The target was a bacterial polymerase nucleotidyl transferase domain-containing protein, modelled with this sequence: MVERIKLTELLKEFRTGLETVYGSQLKGLYLFGSYARGEQDEESDVDMLVVVNDFESYYAEIHRTGQLMSDLSLKYSVTLCEVFIKEADWRHGDTPFLMNVRSEAIAA

The starting binder was a nanobody (VHH): EVQLVESGGGLVQPGRSLTLSCAASGFTLEGKLAGWYRQAPGKQRELVAAILLTKIHYADSVKGRFTISRDNAKNSIYLQMNSLRPEDTALYYCAADDLEDGGSYWGQGTQVTVSS

Computed backbone of the complex, before any changes:
């Protein structure tokens, strides 16, 4: 379980790292899941939704952020998880996953 | 023809186990955000479990009791439900989202009823 102060620091570092990777293509970053709801426990992942302008290969985005994800997970002793979504889908998509995430997401 | 077909639902007693299956045809599940959702009477549809590549997410209410898995050779996902409770009673849907192309696919749902 990540303390609230350490969670804030983690999220700031993650945003900074993503801004380095994506620049203007980074369109949003949101915390969701148990940490967003205040229901986390010792085994909870820190779930992050990474909104980018566009992409063609989901695997490429995983690779692009892999070192950042690994470094932060180790530094804060948590499992940091990311889900990439295109800005258009985040703004206008109607899938059950997106509807669930929107209802609880907290901008980071 | 593009389909997701759920199976394995039924009536079970509390504390028992049940395995749901979802087979895809007409498209490949690997690489999609695939998962299980449920809707109880009078409630909103909620995420139960999802799998994307190697990442797995569970709703907190099922963590430790339910397990999602994917079998790429059979183009299928599964939900192993252990220690079932009456509050798990719902219509369970399989769904897959294509995060690259923006499409989504849904099954018809399979009913799970947990009652003594």
């Amino acid at each position: 379980m990540v303390e609230r102060i350490k969670l804030t620091e983690l999220l700031k570092e993650f945003r900074t790292g993503l801004e380095t990777v994506y620049g203007s293509q980074l369109k949003g970053l949101y915390l969701f899941g148990s940490y967003a709801r205040g229901e986390q426990d010792e085994e909870s992942d820190v779930d992050m939704l990474v909104v980018v302008n566009d992409f063609e290969s989901y695997y490429a985005e995983i690779h692009r952020t892999g070192q950042l994800m690994s470094d932060l997970s180790l530094k804060y002793s948590v499992t940091l998880c990311e889900v990439f979504i295109k800005e258009a889908d985040w703004r206008h998509g109607d899938t059950p996953f997106l509807m669930n995430v929107r209802s609880e997401a907290i901008a980071a | 023809e593009v389909q997701l077909v759920e199976s394995g639902g039924g009536l079970v007693q509390p504390g028992r186990s049940l395995t749901l299956s979802c087979a895809a045809s007409g498209f490949t599940l690997e690489g999609k955000l695939a998962g299980w959702y449920r809707q109880a009477p009078g409630k909103q549809r909620e995420l139960v479990a999802a799998i994307l590549l190697t990442k797995i997410h569970y709703a907190d209410s099922v963590k430790g009791r339910f397990t999602i898995s994917r079998d790429n050779a059979k183009n299928s996902i599964y939900l192993q439900m252990n220690s079932l409770r009456p509050e798990d009673t719902a219509l369970y849907y399989c769904a897959a989202d294509d995060l690259e192309d923006g499409g989504s696919y849904w099954g018809q749902g399979t009913q799970v009823t947990v009652s003594s």

In the starting complex, target P96 and F97, both in a helix, met binder L33, Y37 and W106. Target Y58, in another helix, was surrounded by binder L52, L53, L99 and E100. Polar contacts included hydrogen bonds from binder H57 to target D47 and from binder D97 to target T95, and a salt bridge between binder D60 and target R37. Numbering runs sequentially along each chain and follows no antibody scheme.

All structures and outcomes were computed, and none was measured in a laboratory. Each round compared one swap with the parent sequence, the best design up to that point.

## Round 1: S104D

When introduced into this binder, S104D impaired predicted binding. Binder S104, in CDR3, had only grazed target T95, and the aspartate variant could not be placed with confidence. A negative charge may have been unwelcome beside this uncharged part of the target. Serine stayed.

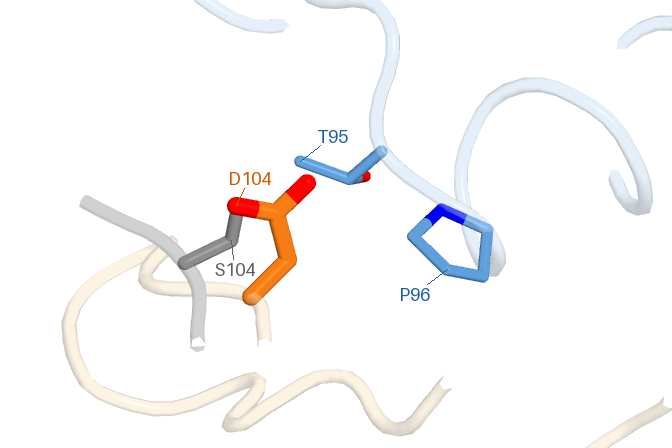
S104D beside target T95 and P96, with the old side chain gray, the new one orange and target residues blue. Here and below, any dashes link polar atoms that lie close in one sampled model; the discussion ignores those that don't recur across predictions.

## Round 2: E100R

The next swap, E100R, hurt modelled binding. Binder E100, in CDR3, had lain against target S57 and Y58 and hydrogen-bonded to the Y58 backbone, while its own backbone bonded to target K86. Arginine gave no reliable complex, plausibly because its longer, positive side chain cannot accept a hydrogen bond as glutamate does. The swap was dropped.

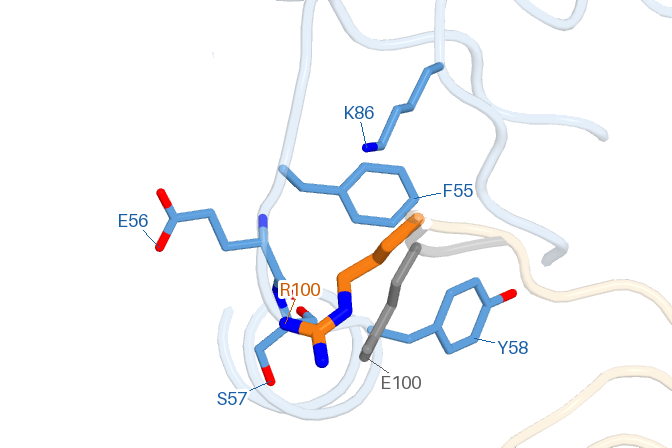
E100R laid onto the parent's pose, with target F55, E56, S57, Y58 and K86.

## Round 3: G102D

Once G102D was in the sequence, predicted affinity was lower. Binder G102, in CDR3, had made marginal contact with target D89. The variant's placement was uncertain, but repulsion between the two aspartates or the loss of glycine's backbone freedom could explain the result. Glycine was retained.

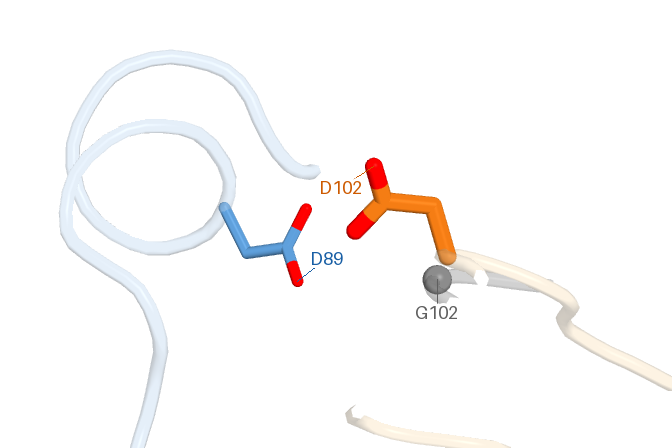
G102D laid onto the parent's pose, beside target D89.

## Round 4: K55T

Introducing K55T weakened computed binding. Binder K55, in CDR2, had merely brushed target L80 and C81, and threonine yielded no trustworthy arrangement. Such light contacts did not explain the loss. Lysine remained.

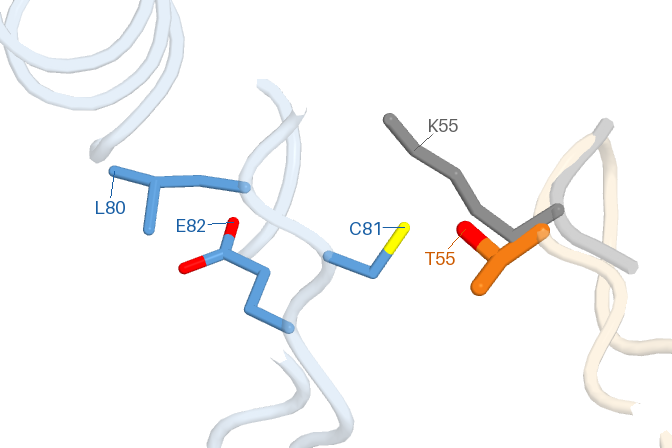
K55T near target L80, C81 and E82.

## Round 5: D97S

As for D97S, it hurt predicted binding. Binder D97, in CDR3, had rested against target T95 and hydrogen-bonded to it. The variant lacked a dependable pose, and the shorter, neutral serine may have been unable to keep that bond. The parent sequence stood.

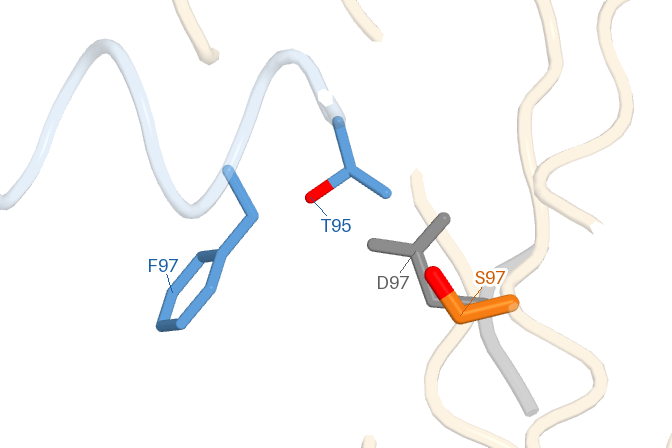
D97S laid onto the parent's pose, with target T95 and F97.

## Round 6: S104L

With S104L in place, expected affinity fell. Serine's light touch on target T95 gave way to a complex that could not be modelled confidently. Since both aspartate and leucine fared worse, limited room seemed a likelier cause than charge alone. Leucine was discarded.

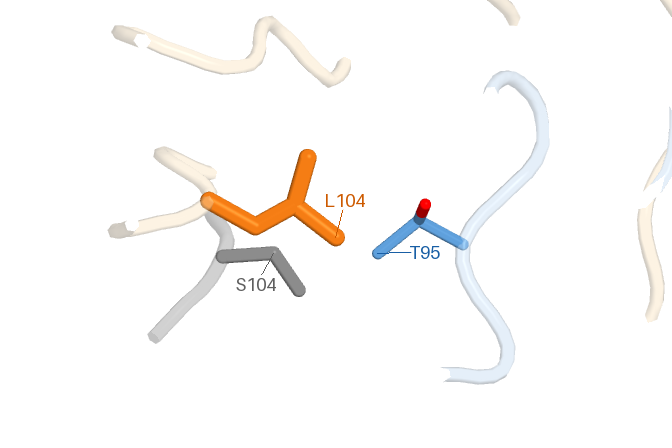
S104L beside target T95.

## Round 7: H57F

When introduced into CDR2, H57F greatly improved predicted binding. Histidine had hydrogen-bonded to target D47, whereas phenylalanine packed against target F32, V83 and F97. Binder K55 also gained salt bridges to target D45 and D47. A nonpolar ring probably suited this hydrophobic cluster better, while lysine gave the acidic target D47 another partner. H57F entered the parent sequence.

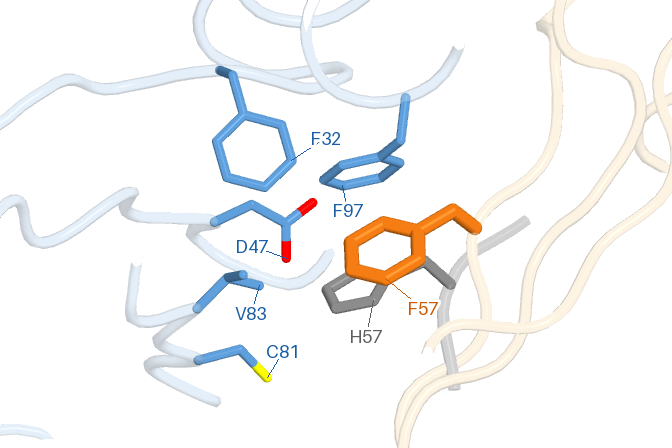
H57F among target F32, D47, C81, V83 and F97.

## Round 8: L33V

Next came L33V, in CDR1, which helped modelled binding. Both side chains contacted target F97, and the gains appeared elsewhere: binder A95 reached target P96, and binder D97 packed against target P96 and F97. The shorter valine may have let CDR3 settle closer to this helix. L33V was carried forward with H57F.

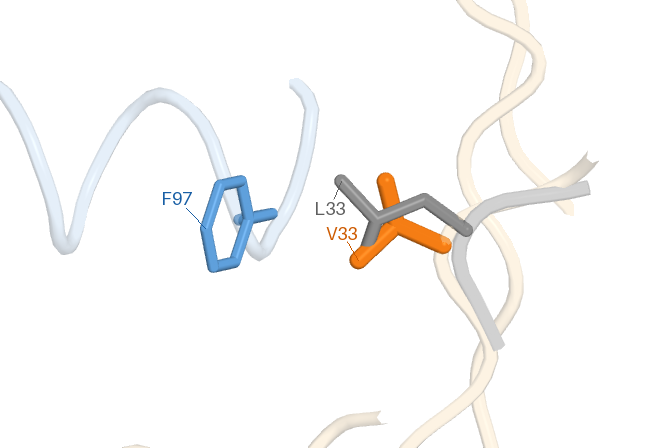
L33V against target F97.

## Round 9: E100N

Once E100N was present, computed affinity dropped. Asparagine kept the hydrogen bonds to the target's Y58 backbone and K86, but lost glutamate's packing against target S57 and Y58. Together with the arginine result, this suggested that glutamate's combination of reach and negative charge mattered. Glutamate was kept.

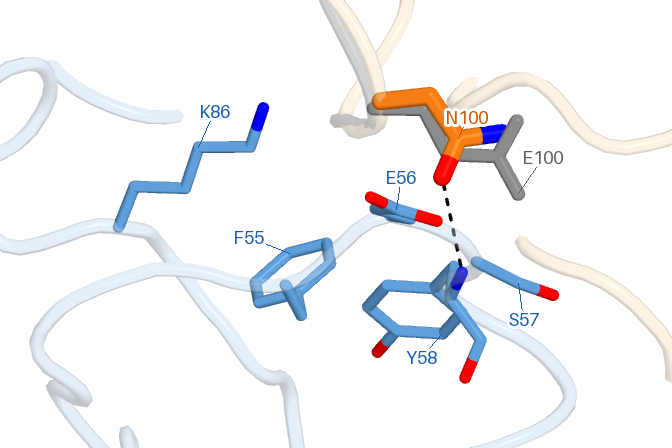
E100N with target F55, E56, S57, Y58 and K86.

## Round 10: D97M

Placed in this binder, D97M severely impaired predicted binding. Aspartate had packed along target T95, P96 and F97, hydrogen-bonding to T95 and the F97 backbone. Methionine touched target T95 and L98 but made neither bond.

Binder Y37 also traded its hydrogen bond to the target F97 backbone for packing, while binder L52 and A95 lost contact with target Y58 and P96, respectively. With serine also unfavorable, the position appeared to need a compact carboxylate. Aspartate stayed.

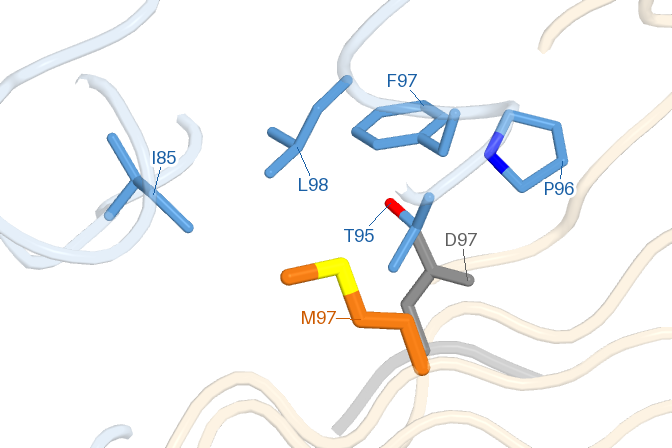
D97M among target I85, T95, P96, F97 and L98.

## Round 11: L52V

The CDR2 swap L52V hurt modelled binding badly. Leucine had spanned target Y58 and V83, whereas valine touched target V83 and F97. Binder L53 lost target Y59, binder D97 lost its packing against target F97, and binder S104 lost target P96. Leucine's reach probably helped seat both loops, so the same shortening that suited binder position 33 was costly here. The swap was set aside.

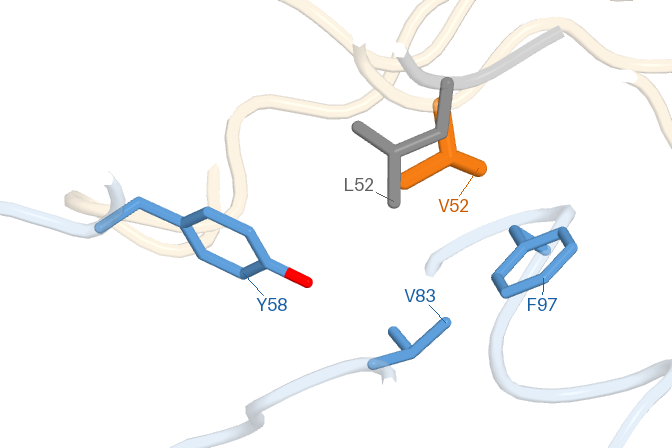
L52V with target Y58, V83 and F97.

## Round 12: F57H

With F57H in the sequence, predicted affinity was far lower. Phenylalanine had nestled against target F32 and F97, and restoring histidine left the binding geometry unresolved. This supported the value of a nonpolar ring here, now alongside binder V33. Phenylalanine remained.

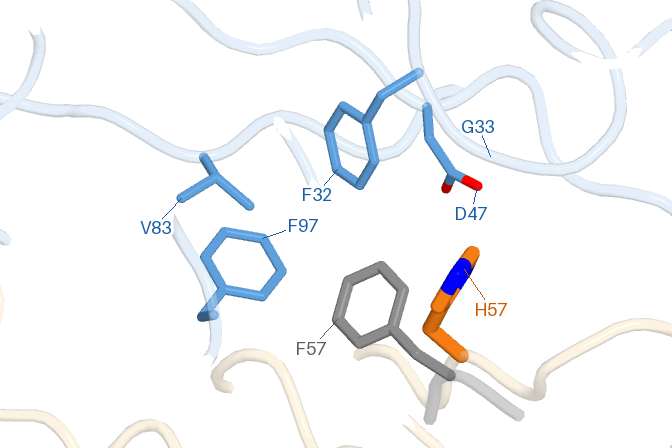
F57H among target F32, G33, D47, V83 and F97.

## Round 13: S104T

Introducing S104T impaired computed binding. In this parent sequence, binder S104 contacted target T95 and P96, but threonine kept only P96. Packing was also lost between binder A95 and target P96, and between binder D97 and target F97. Even an added methyl group seemed to crowd CDR3, in line with the earlier swaps here. Serine was retained.

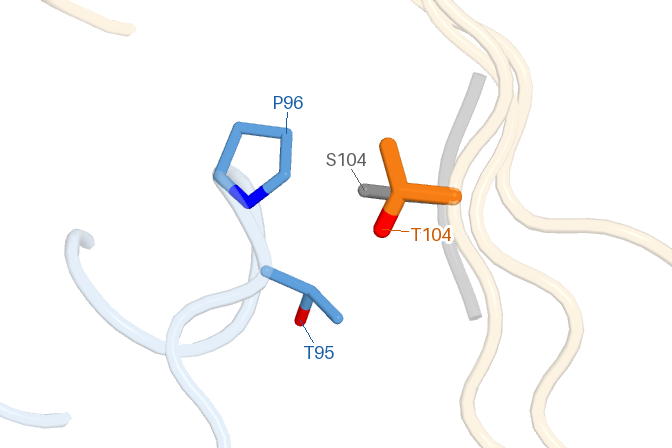
S104T beside target T95 and P96.

## Round 14: L53F

As for L53F, in CDR2, it helped predicted binding. Phenylalanine preserved leucine's contacts with target Y58 and Y59 and extended to target I62. Binder D97 also gained a hydrogen bond to the backbone of target L98. The broader ring probably covered more of the helix's hydrophobic face. L53F joined the parent sequence.

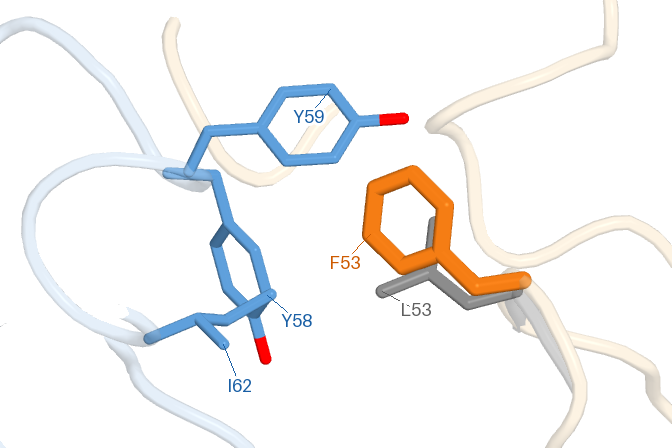
L53F against target Y58, Y59 and I62.

## Round 15: L99Y

Once L99Y was in CDR3, expected affinity fell sharply. Leucine had leaned on target Y58, and the tyrosine variant found no convincing placement. Its larger ring and hydroxyl may not have fitted where several binder residues already converged. Leucine stayed.

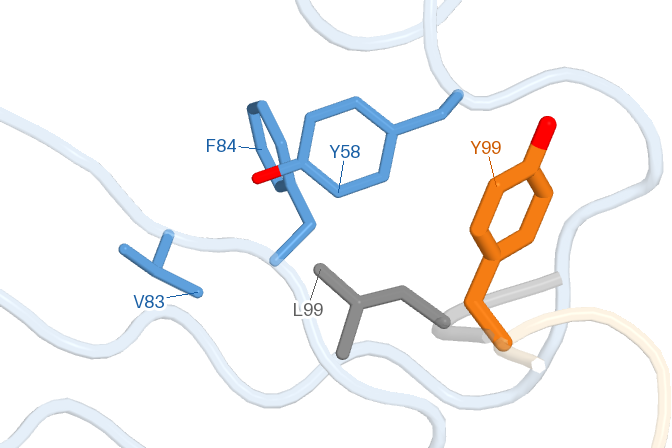
L99Y laid onto the parent's pose, with target Y58, V83 and F84.

## Round 16: V33P

When introduced into CDR1, V33P strongly impaired modelled binding. Valine had contacted target F97, while the proline variant could not be positioned reliably. Proline restricts the backbone and removes an amide hydrogen, so it may have distorted this part of the nanobody. Valine was kept.

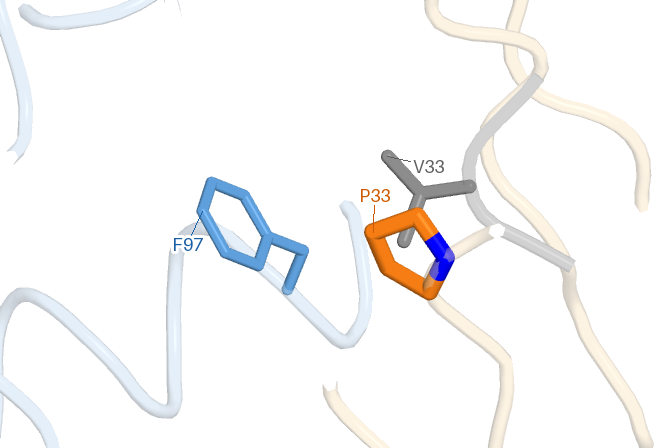
V33P beside target F97.

## The resulting design

The best design carried L33V+L53F+H57F. It had a confidently modelled interface and far better predicted binding than the start.

Its sequence was: EVQLVESGGGLVQPGRSLTLSCAASGFTLEGKVAGWYRQAPGKQRELVAAILFTKIFYADSVKGRFTISRDNAKNSIYLQMNSLRPEDTALYYCAADDLEDGGSYWGQGTQVTVSS

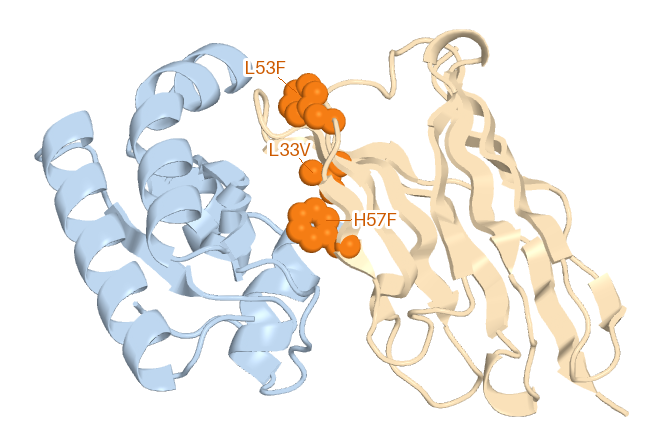
The final complex, with the target pale blue, the binder pale orange and the side chains changed by L33V+L53F+H57F as orange spheres.

## What the target favored

The predictions favored hydrophobic side chains sized to each position. Phenylalanine at binder 57, facing target F32 and F97, gave the largest gain, and compact valine at binder 33 suited target F97. Around target Y58, the preferred binder residues were phenylalanine at 53 and leucines at 52 and 99.

Among polar residues, the models favored aspartate at binder 97, bonding to target T95 and the adjoining helix backbone, and glutamate at binder 100, against target S57 and Y58. Binder K55 was preferred to threonine, although in the final model it only packed against target C81. The framework also contributed, untested by swaps: binder Y37, L47 and W106 met the helix bearing target P96, and binder D60 and K63 formed salt bridges with target R37 and D41, respectively.

On the binder, the predictions argued against enlarging G102, S104 or L99, shortening L52, removing the carboxylates at 97 and 100, and placing histidine at 57 or proline at 33.